Mutating a minibinder against a Micromonospora HEAT repeat protein

The target is a HEAT repeat domain-containing protein from Micromonospora.

Target sequence: MLGMGKKDKELDAAVKELAKADTVAFGGVGIASQVLPVTEAYRRVEAALGEHPQEARKQVRWLLKHGSPAGKAYAATLLAAVDPEAGRDAWKELRDDKGEFTTFTGCVMNKATLREYAADRLAAG

Starting binder sequence: SRRGFRPFYVNLFNPETGKSIILRIDTDDEEEILRRVLDALRKIFSEEEAKRYLKRFRKDYREYLRERQ

Modelled complex:
């Protein structure tokens, strides 16, 4: 009778997309400001944290543990947005992780390790 | 000093022609960065487009700097 609703399926799909990501972008990429699928997934989970906070927080914690390096970076960012102390704890854990991923800020592209990325986030305070 | 600076890349792509340029930036001198990016933009876009896209790049660069503070 009851199965996953449309919103639950969308949240699950978004988390799975982030879990296999190799790229972090929070906005559009390149001159055309193209929004990547991983960025759409990130925005879906961000919205879910407001709409279904208990289930979304559970999924974000799962992502922090089991995601790709980019997925873990997204998870810590999402946690920090709703619980700054949990976010700091997540970054502290990730600062020992050498996993690599690509970052985009518009046209600016780089490679980062979780160690570097987490350290930068902790320094920003 | 370059000790606190981390090189980065600028990815410029014209979807209408398929032309692309990737720049590696190893300086924190914003004026020099903007000059290099404009020169590259002129190679793959019209002069009018290059000037317009330089303004967009400047916003991206400033945002990138804020993220890495």
């Amino acid at each position: 009778m009851l199965g996953m609703g449309k919103k639950d399926k969308e949240l699950d799909a978004a988390v799975k997309e982030l879990a296999k990501a190799d790229t972090v972008a929070f906005g559009g990429v390149g001159i055309a400001s193209q929004v990547l699928p991983v960025t759409e997934a990130y925005r879906r989970v961000e919205a879910a944290l407001g709409e279904h906070p208990q289930e979304a927080r559970k999924q974000v914690r799962w992502l922090l543990k089991h995601g790709s390096p980019a997925g873990k970076a997204y998870a810590a960012t999402l946690l920090a947005a709703v619980d700054p102390e949990a976010g700091r704890d997540a970054w502290k854990e990730l600062r020992d992780d050498k996993g690599e991923f690509t970052t985009f800020t518009g046209c600016v592209m780089n490679k980062a390790t979780l160690r570097e990325y987490a350290a930068d986030r902790l320094a920003a305070g | 000093s370059r000790r606190g600076f981390r090189p980065f890349y600028v990815n410029l792509f014209n979807p209408e022609t398929g032309k692309s340029i990737i720049l590696r930036i190893d300086t924190d001198d914003e004026e020099e960065i903007l000059r290099r990016v404009l020169d590259a933009l002129r190679k793959i876009f019209s002069e009018e487009e290059a000037k317009r896209y330089l303004k967009r790049f400047r916003k991206d660069y400033r945002e990138y700097l804020r993220e890495r503070q």

Every structure and every change in binding described here comes from computation, not measurement.

What happens when the starting binder takes the mutations Y9S, D60N and R62K? The variant underperforms in silico, so the starting design remains the running best. Binder S9 keeps the tyrosine's backbone hydrogen bond and packing with target M109, and binder N60, like the aspartate, rests against target G106 and hydrogen-bonds to the C107 backbone. Binder position 62 makes no lasting contact. These unchanged contacts do not explain the loss, though the missing ring or negative charge may matter.

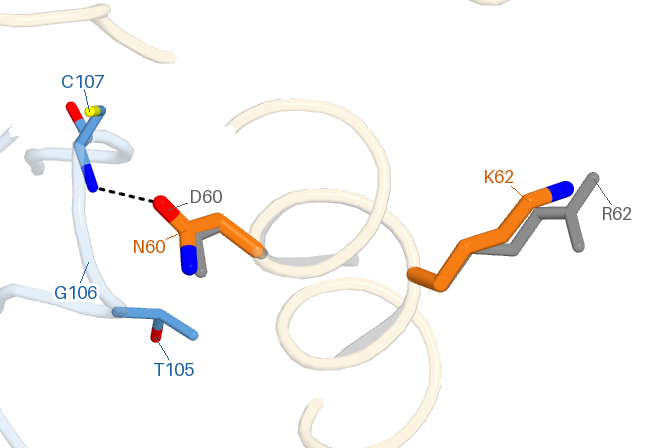
Binder mutations D60N and R62K with target T105, G106 and C107, showing old side chains in gray, new ones in orange and target residues in blue. The close-ups each come from a single predicted structure, whose polar contacts are dashed; the text counts only contacts that most of the models share.

How does the binder fare with Y9M and Y53E? The pair is predicted to weaken binding greatly and is dropped. In the running best, binder Y9 lies against target M109 and binder Y53 against target I31. The variant cannot be placed reliably on the target, so its contacts are unknown. A charged glutamate may be a poor neighbor for isoleucine, but neither mutation is tested alone.

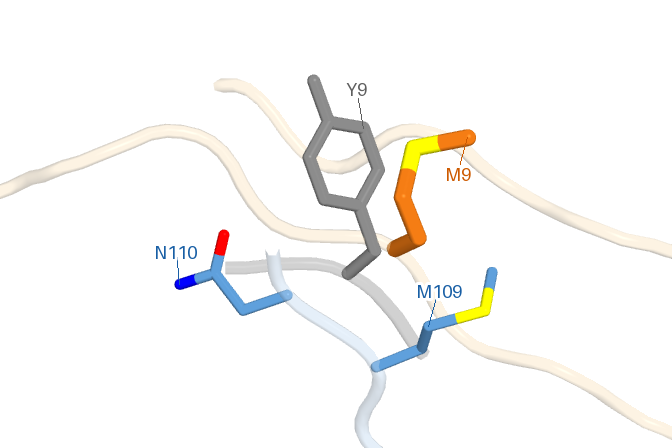
Binder mutation Y9M with target M109 and N110.

What if Y9S and R62K come with K51R? Predicted binding is about the same, and the running best stays. Binder S9 still pairs with target M109, while binder positions 51 and 62 stay out of the interface. Elsewhere, binder R3 gains a salt bridge to target D120, and binder V10 and F57 meet target C107. Since the first variant shares Y9S and R62K, suspicion for its loss falls on D60N.

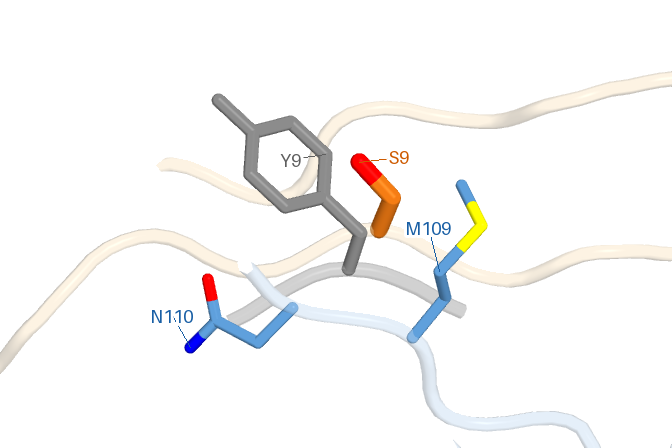
Binder mutation Y9S with target M109 and N110.

What do Y9N, K55E and D60N do together? They are predicted to weaken binding and are not kept. Binder N9 retains the contacts with target M109 and adds a hydrogen bond to its backbone, while binder position 55 remains out of contact. Binder N60 still engages target G106 and C107. The contacts offer no explanation, but a second loss involving D60N suggests that a neutral amide is an imperfect substitute for the carboxylate.

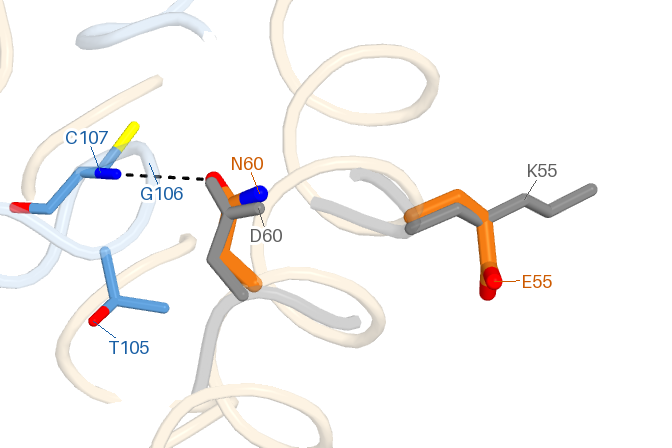
Binder mutations D60N and K55E with target T105, G106 and C107.

How does swapping two acids for amides, D39N and E67Q, turn out? The variant performs on a par with the running best in silico and is set aside. Binder position 39 does not engage the target. Binder Q67 keeps the glutamate's hydrogen bond to target T105, loses the packing there and bonds through its backbone to target R121. Neither negative charge appears essential.

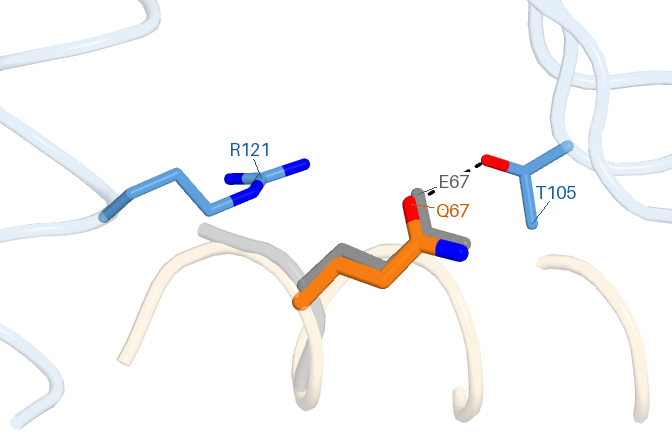
Binder mutation E67Q with target T105 and R121.

What comes of R2K, N11L and R56Q? Modelled binding hardly changes, so none is adopted. Binder L11 keeps the backbone hydrogen bond to target C107 and adds nonpolar contact with target F104. Binder R56 had hydrogen-bonded to the backbone of target I31, whereas the glutamine only grazes target I31 and S33. Binder position 2 stays free. A gain and a loss may cancel, or both may be small.

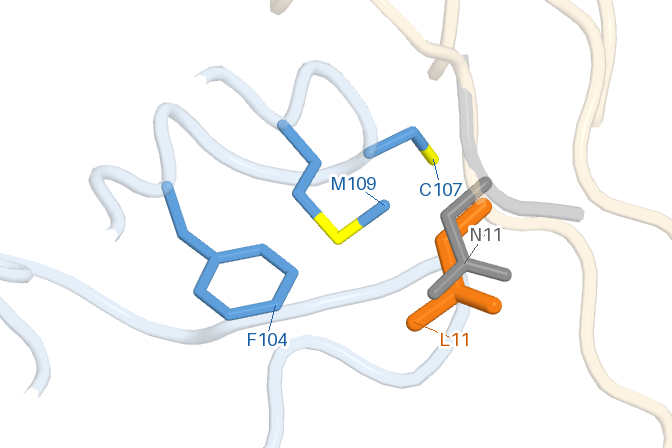
Binder mutation N11L with target F104, C107 and M109.

Where do F8I, I22V and E63Q leave the design? It underperforms in silico, and the running best holds. Binder I8 still meets target V108 and binder Q63 still meets target T105, but shortening binder I22 to valine removes its contact with target M109. Binder F45 picks up target I31, while binder E67 stops packing against target T105. Smaller hydrophobic side chains may cover the target strand less well.

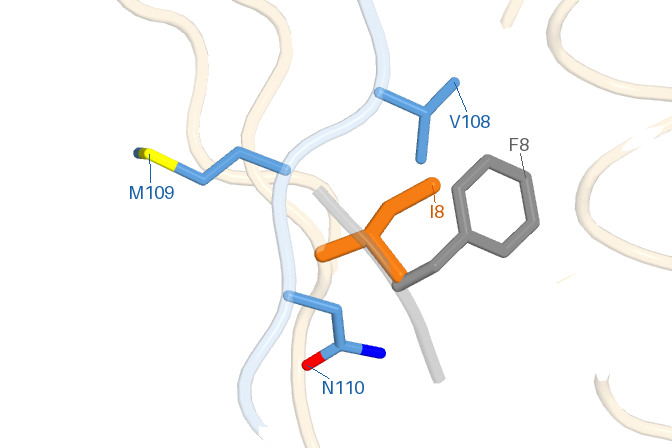
Binder mutation F8I with target V108, M109 and N110.

What is the effect of Y9M, Y53W and R56D? Binding is predicted to weaken, and the variant is discarded. Binder M9 and W53 preserve the tyrosines' contacts with target M109 and I31, respectively, but binder D56 loses the arginine's hydrogen bond to target I31. New contacts from binder R3 to target D120 and binder F45 to target I31 apparently do not compensate. Any of the three mutations could contribute.

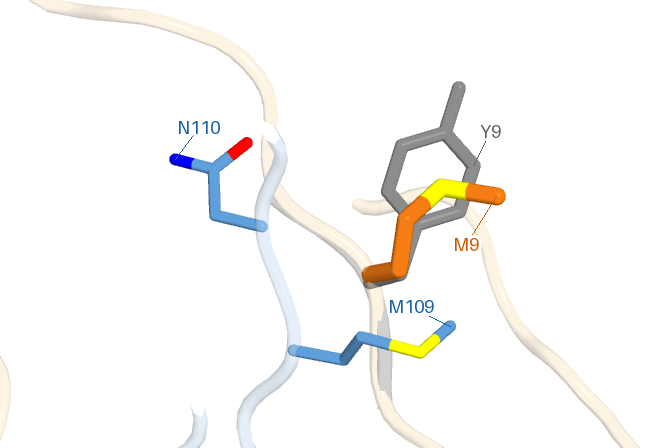
Binder mutation Y9M with target M109 and N110.

How do P7Y, F8L and R56L perform? They underperform by a wide margin in silico and are left behind. In the running best, binder P7 brushes target N110, binder F8 lies against target V108, and binder R56 bonds to target I31. No dependable arrangement of the new complex emerges. One possibility is that replacing a rigid proline and its aromatic neighbor unsettles the start of the binder's first strand.

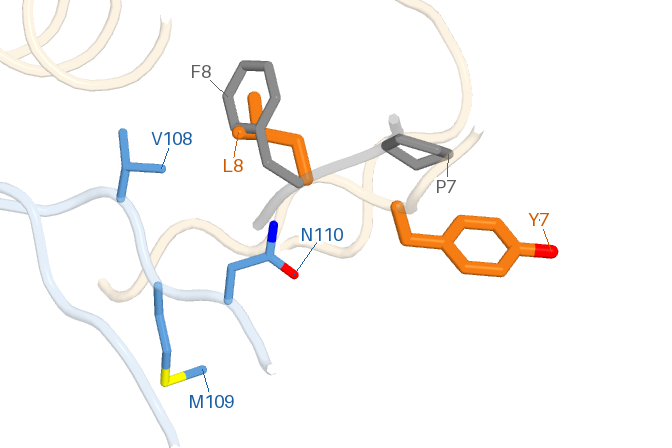
Binder mutations F8L and P7Y with target V108, M109 and N110.

What if N11L is paired with R56E? The computed outcome is essentially a tie, leaving the running best in place. Binder L11 again adds target F104 to its backbone pairing with target C107, while binder E56 gives up the hydrogen bond to target I31. Even a charge reversal is tolerated here, so the arginine seems dispensable, at least alongside this leucine.

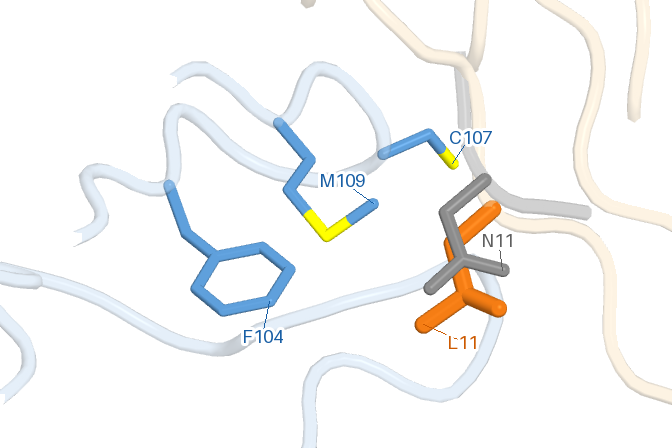
Binder mutation N11L with target F104, C107 and M109.

What follows from Y9W and F13D, both in the binder's first strand? This variant outperforms in silico and becomes the running best. Binder W9 keeps the contacts with target M109, and the larger residue also reaches target N110. Binder F13 had no lasting contact, whereas D13 lightly touches target G30 and I31. Binder R3, F45 and F57 gain contacts with target D120, I31 and V108, respectively, and binder I22 loses target M109. The broader ring, the polar group near the target loop, or both could be responsible.

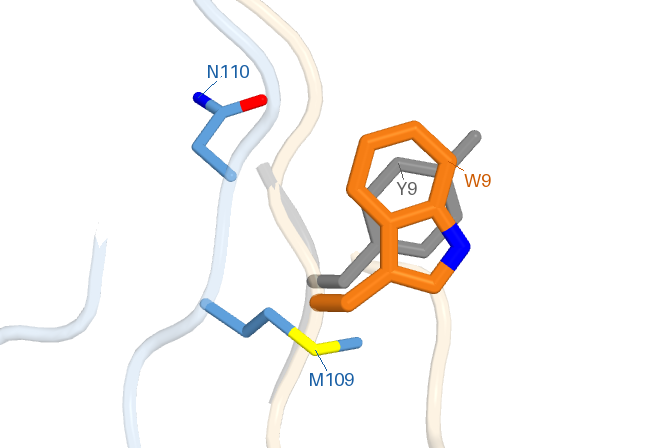
Binder mutation Y9W with target M109 and N110.

How does this design respond to S20V and R58K? The pair is predicted to strengthen binding greatly, and both mutations are carried forward. Neither position holds a contact with the target before or after. Elsewhere, binder N11 gains packing with target G30 and a backbone hydrogen bond with target I31, and binder R6 bonds to the backbone of target K111. The effect is presumably indirect. Valine favors strands and might steady the binder's second strand, but its share cannot be separated from that of R58K.

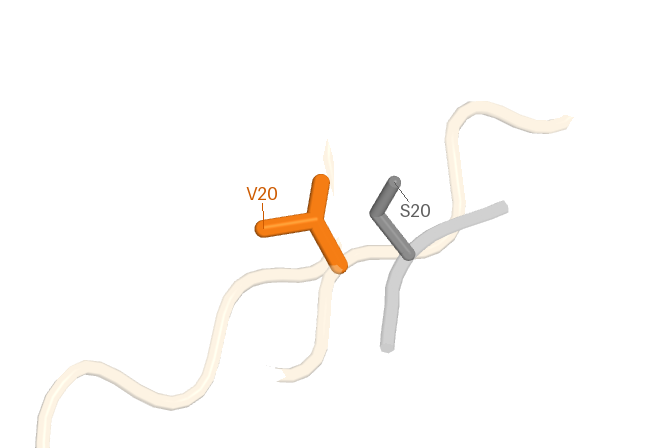
Binder mutation S20V, with no target residue near enough to be drawn.

What about W9E, D13G and K58E? A large weakening of binding is predicted, so the running best stands. Binder E9 holds target M109 but loses the tryptophan's contact with target N110. In the running best, binder D13 hydrogen-bonds to the backbones of target I31 and A32 and rests against A32, while glycine, lacking a side chain, only skims I31. Binder position 58 stays out of contact, and binder R6, P7 and V10 each lose an interaction. A looser hold on both the target loop and strand is a plausible cause.

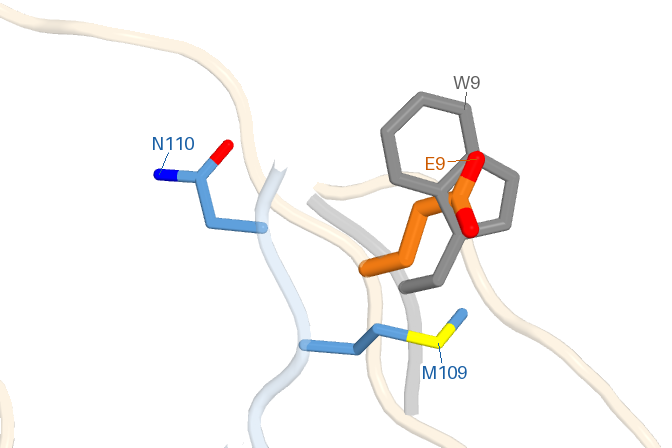
Binder mutation W9E with target M109 and N110.

How do P7L, V10I and D60S affect the design? It underperforms badly in silico, and they are rejected. Beforehand, the backbone of binder P7 bonds to target N110, binder V10 touches target C107, and binder D60 lies along target T105, G106 and C107, bonding to the C107 backbone. The variant's placement is too uncertain to read contacts from. The result fits a preference for aspartate at binder position 60 without isolating it.

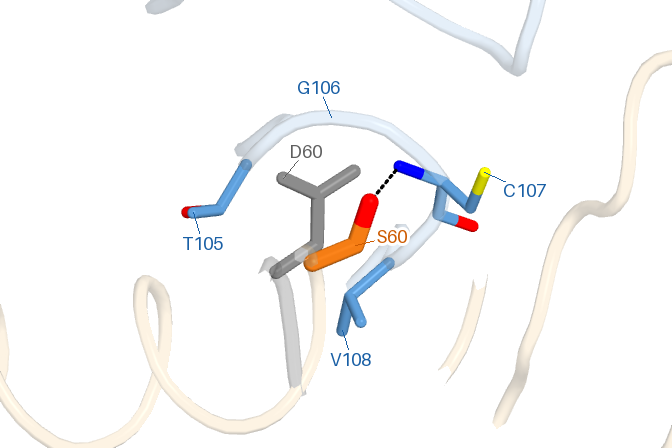
Binder mutation D60S with target T105, G106, C107 and V108.

What do D13S and E63H bring? They are predicted to weaken binding sharply and are not retained. Binder H63 meets target T105 as the glutamate did, but binder S13 loses the aspartate's hydrogen bonds to target I31 and A32, scarcely reaching I31. Binder N11 and L12 also lose their contacts with that loop. This suggests that the aspartate, a good acceptor for backbone NH groups, anchors the loop, although E63H may contribute to the loss.

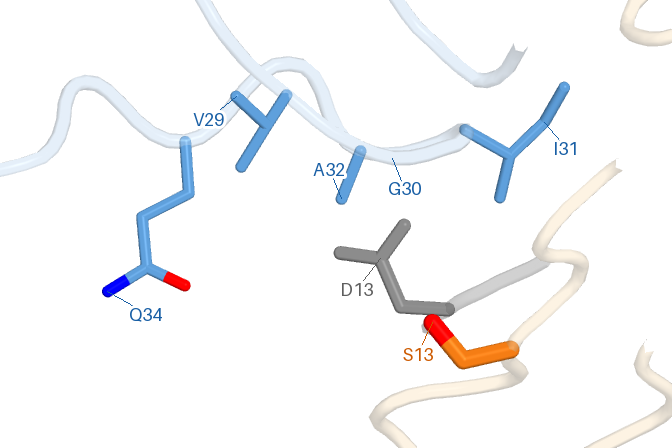
Binder mutation D13S with target V29, G30, I31, A32 and Q34.

What happens when N11L is combined with P15S and Y64F? The variant outperforms in silico and takes over as the running best. Binder L11 keeps the asparagine's contacts with target G30, I31 and C107 and adds target F104. Binder S15 only brushes target A32 and Q34, where the proline had packed. Binder F64 stays against target T105 and V108 and trades a hydrogen bond to target N110 for packing, while binder P7 loses its bond to that residue. Extra nonpolar contact may help, but both earlier variants with N11L were neutral, so the leucine cannot take sole credit.

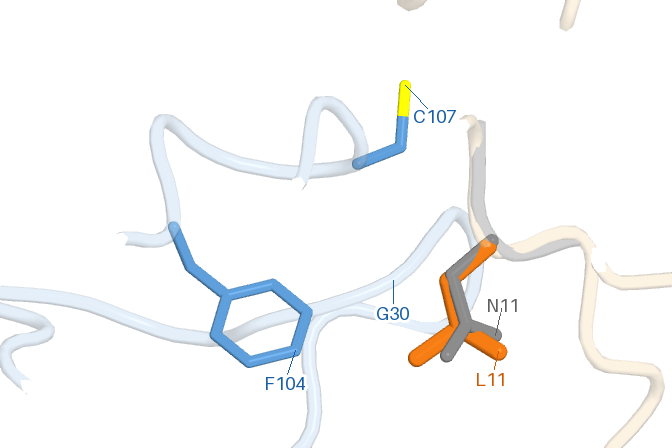
Binder mutation N11L with target G30, F104 and C107.

How does a variant with Y53Q, D60T and R68L compare? It underperforms heavily in silico and is dropped. Binder Q53 still touches target I31. Binder T60 keeps the aspartate's packing but not its hydrogen bond to target C107, and binder L68 loses the arginine's faint contact with target N110 and D120. Binder R56, F57 and F64 also lose some packing. The missing hydrogen bond or aromatic ring may leave the binder's second helix less well seated.

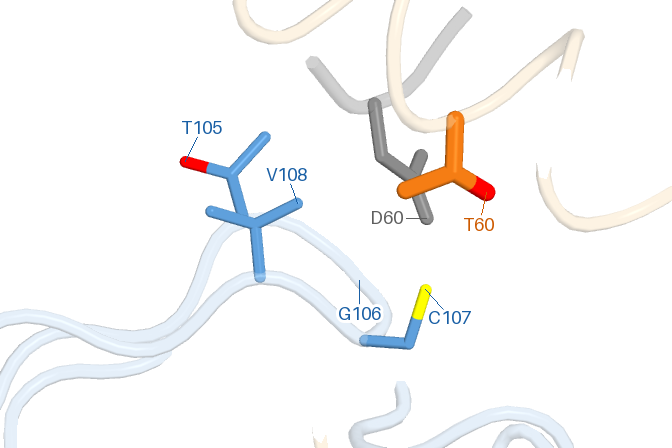
Binder mutation D60T with target T105, G106, C107 and V108.

What results from F8Y, W9V and D60Y? They are predicted to weaken binding, and the running best is unchanged. Binder Y8 and V9 maintain the contacts with target V108 and M109, respectively. Binder Y60 keeps its packing but hydrogen-bonds to target S33 instead of the C107 backbone. Binder L11 loses target F104 and binder F57 loses target V108, perhaps because the altered side-chain sizes shift the fit.

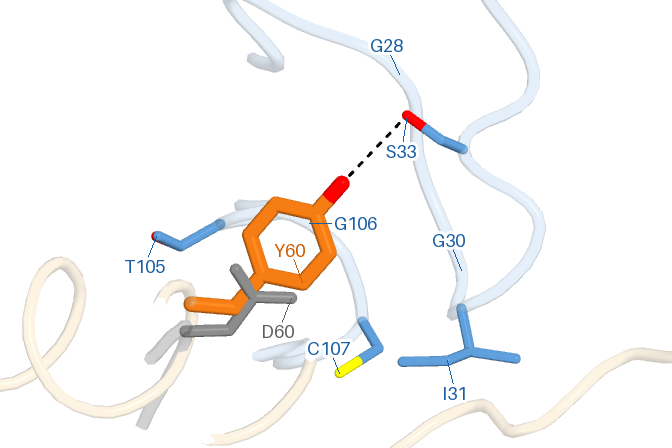
Binder mutation D60Y with target residues including S33, T105, G106 and C107.

Which design is best overall? It carries Y9W, N11L, F13D, P15S, S20V, R58K and Y64F. It far outperforms the starting design in silico, and its interface is predicted with confidence.

Final binder sequence: SRRGFRPFWVLLDNSETGKVIILRIDTDDEEEILRRVLDALRKIFSEEEAKRYLKRFKKDYREFLRERQ

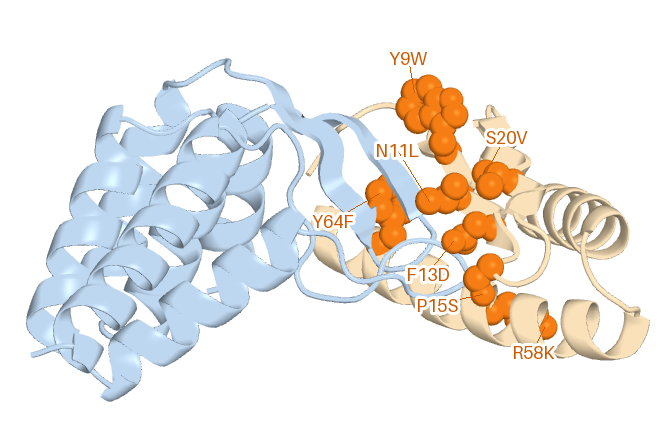
The whole final complex, with the target in pale blue, the binder in pale orange and side chains that differ from the start as orange spheres.

What does this target want from a binder? The predictions favor a first strand that pairs backbone to backbone with the target, through binder position 9 to target M109 and binder position 11 to target I31 and C107. Hydrophobic side chains line this strand, with binder F8, W9, V10, L11 and L12 meeting target V108, M109, C107, F104 and I31, respectively. Tryptophan and leucine at binder positions 9 and 11 belong to the best combination, though other residues also preserve the backbone pairing.

The predictions also favor two aspartates that hydrogen-bond to target loop backbone: binder D13 at target I31 and A32, and binder D60 at target C107. Aromatic residues pack around them, binder F45 and Y53 against target I31 and binder F57 and F64 against target V108. Binder E63 and E67 flank target T105, and some polar replacements are tolerated at binder positions 56 and 67.

The changes to avoid, according to the predictions, are replacing either aspartate or binder P7, F8 or Y53. Every variant that does so underperforms in silico, although always in company with other mutations.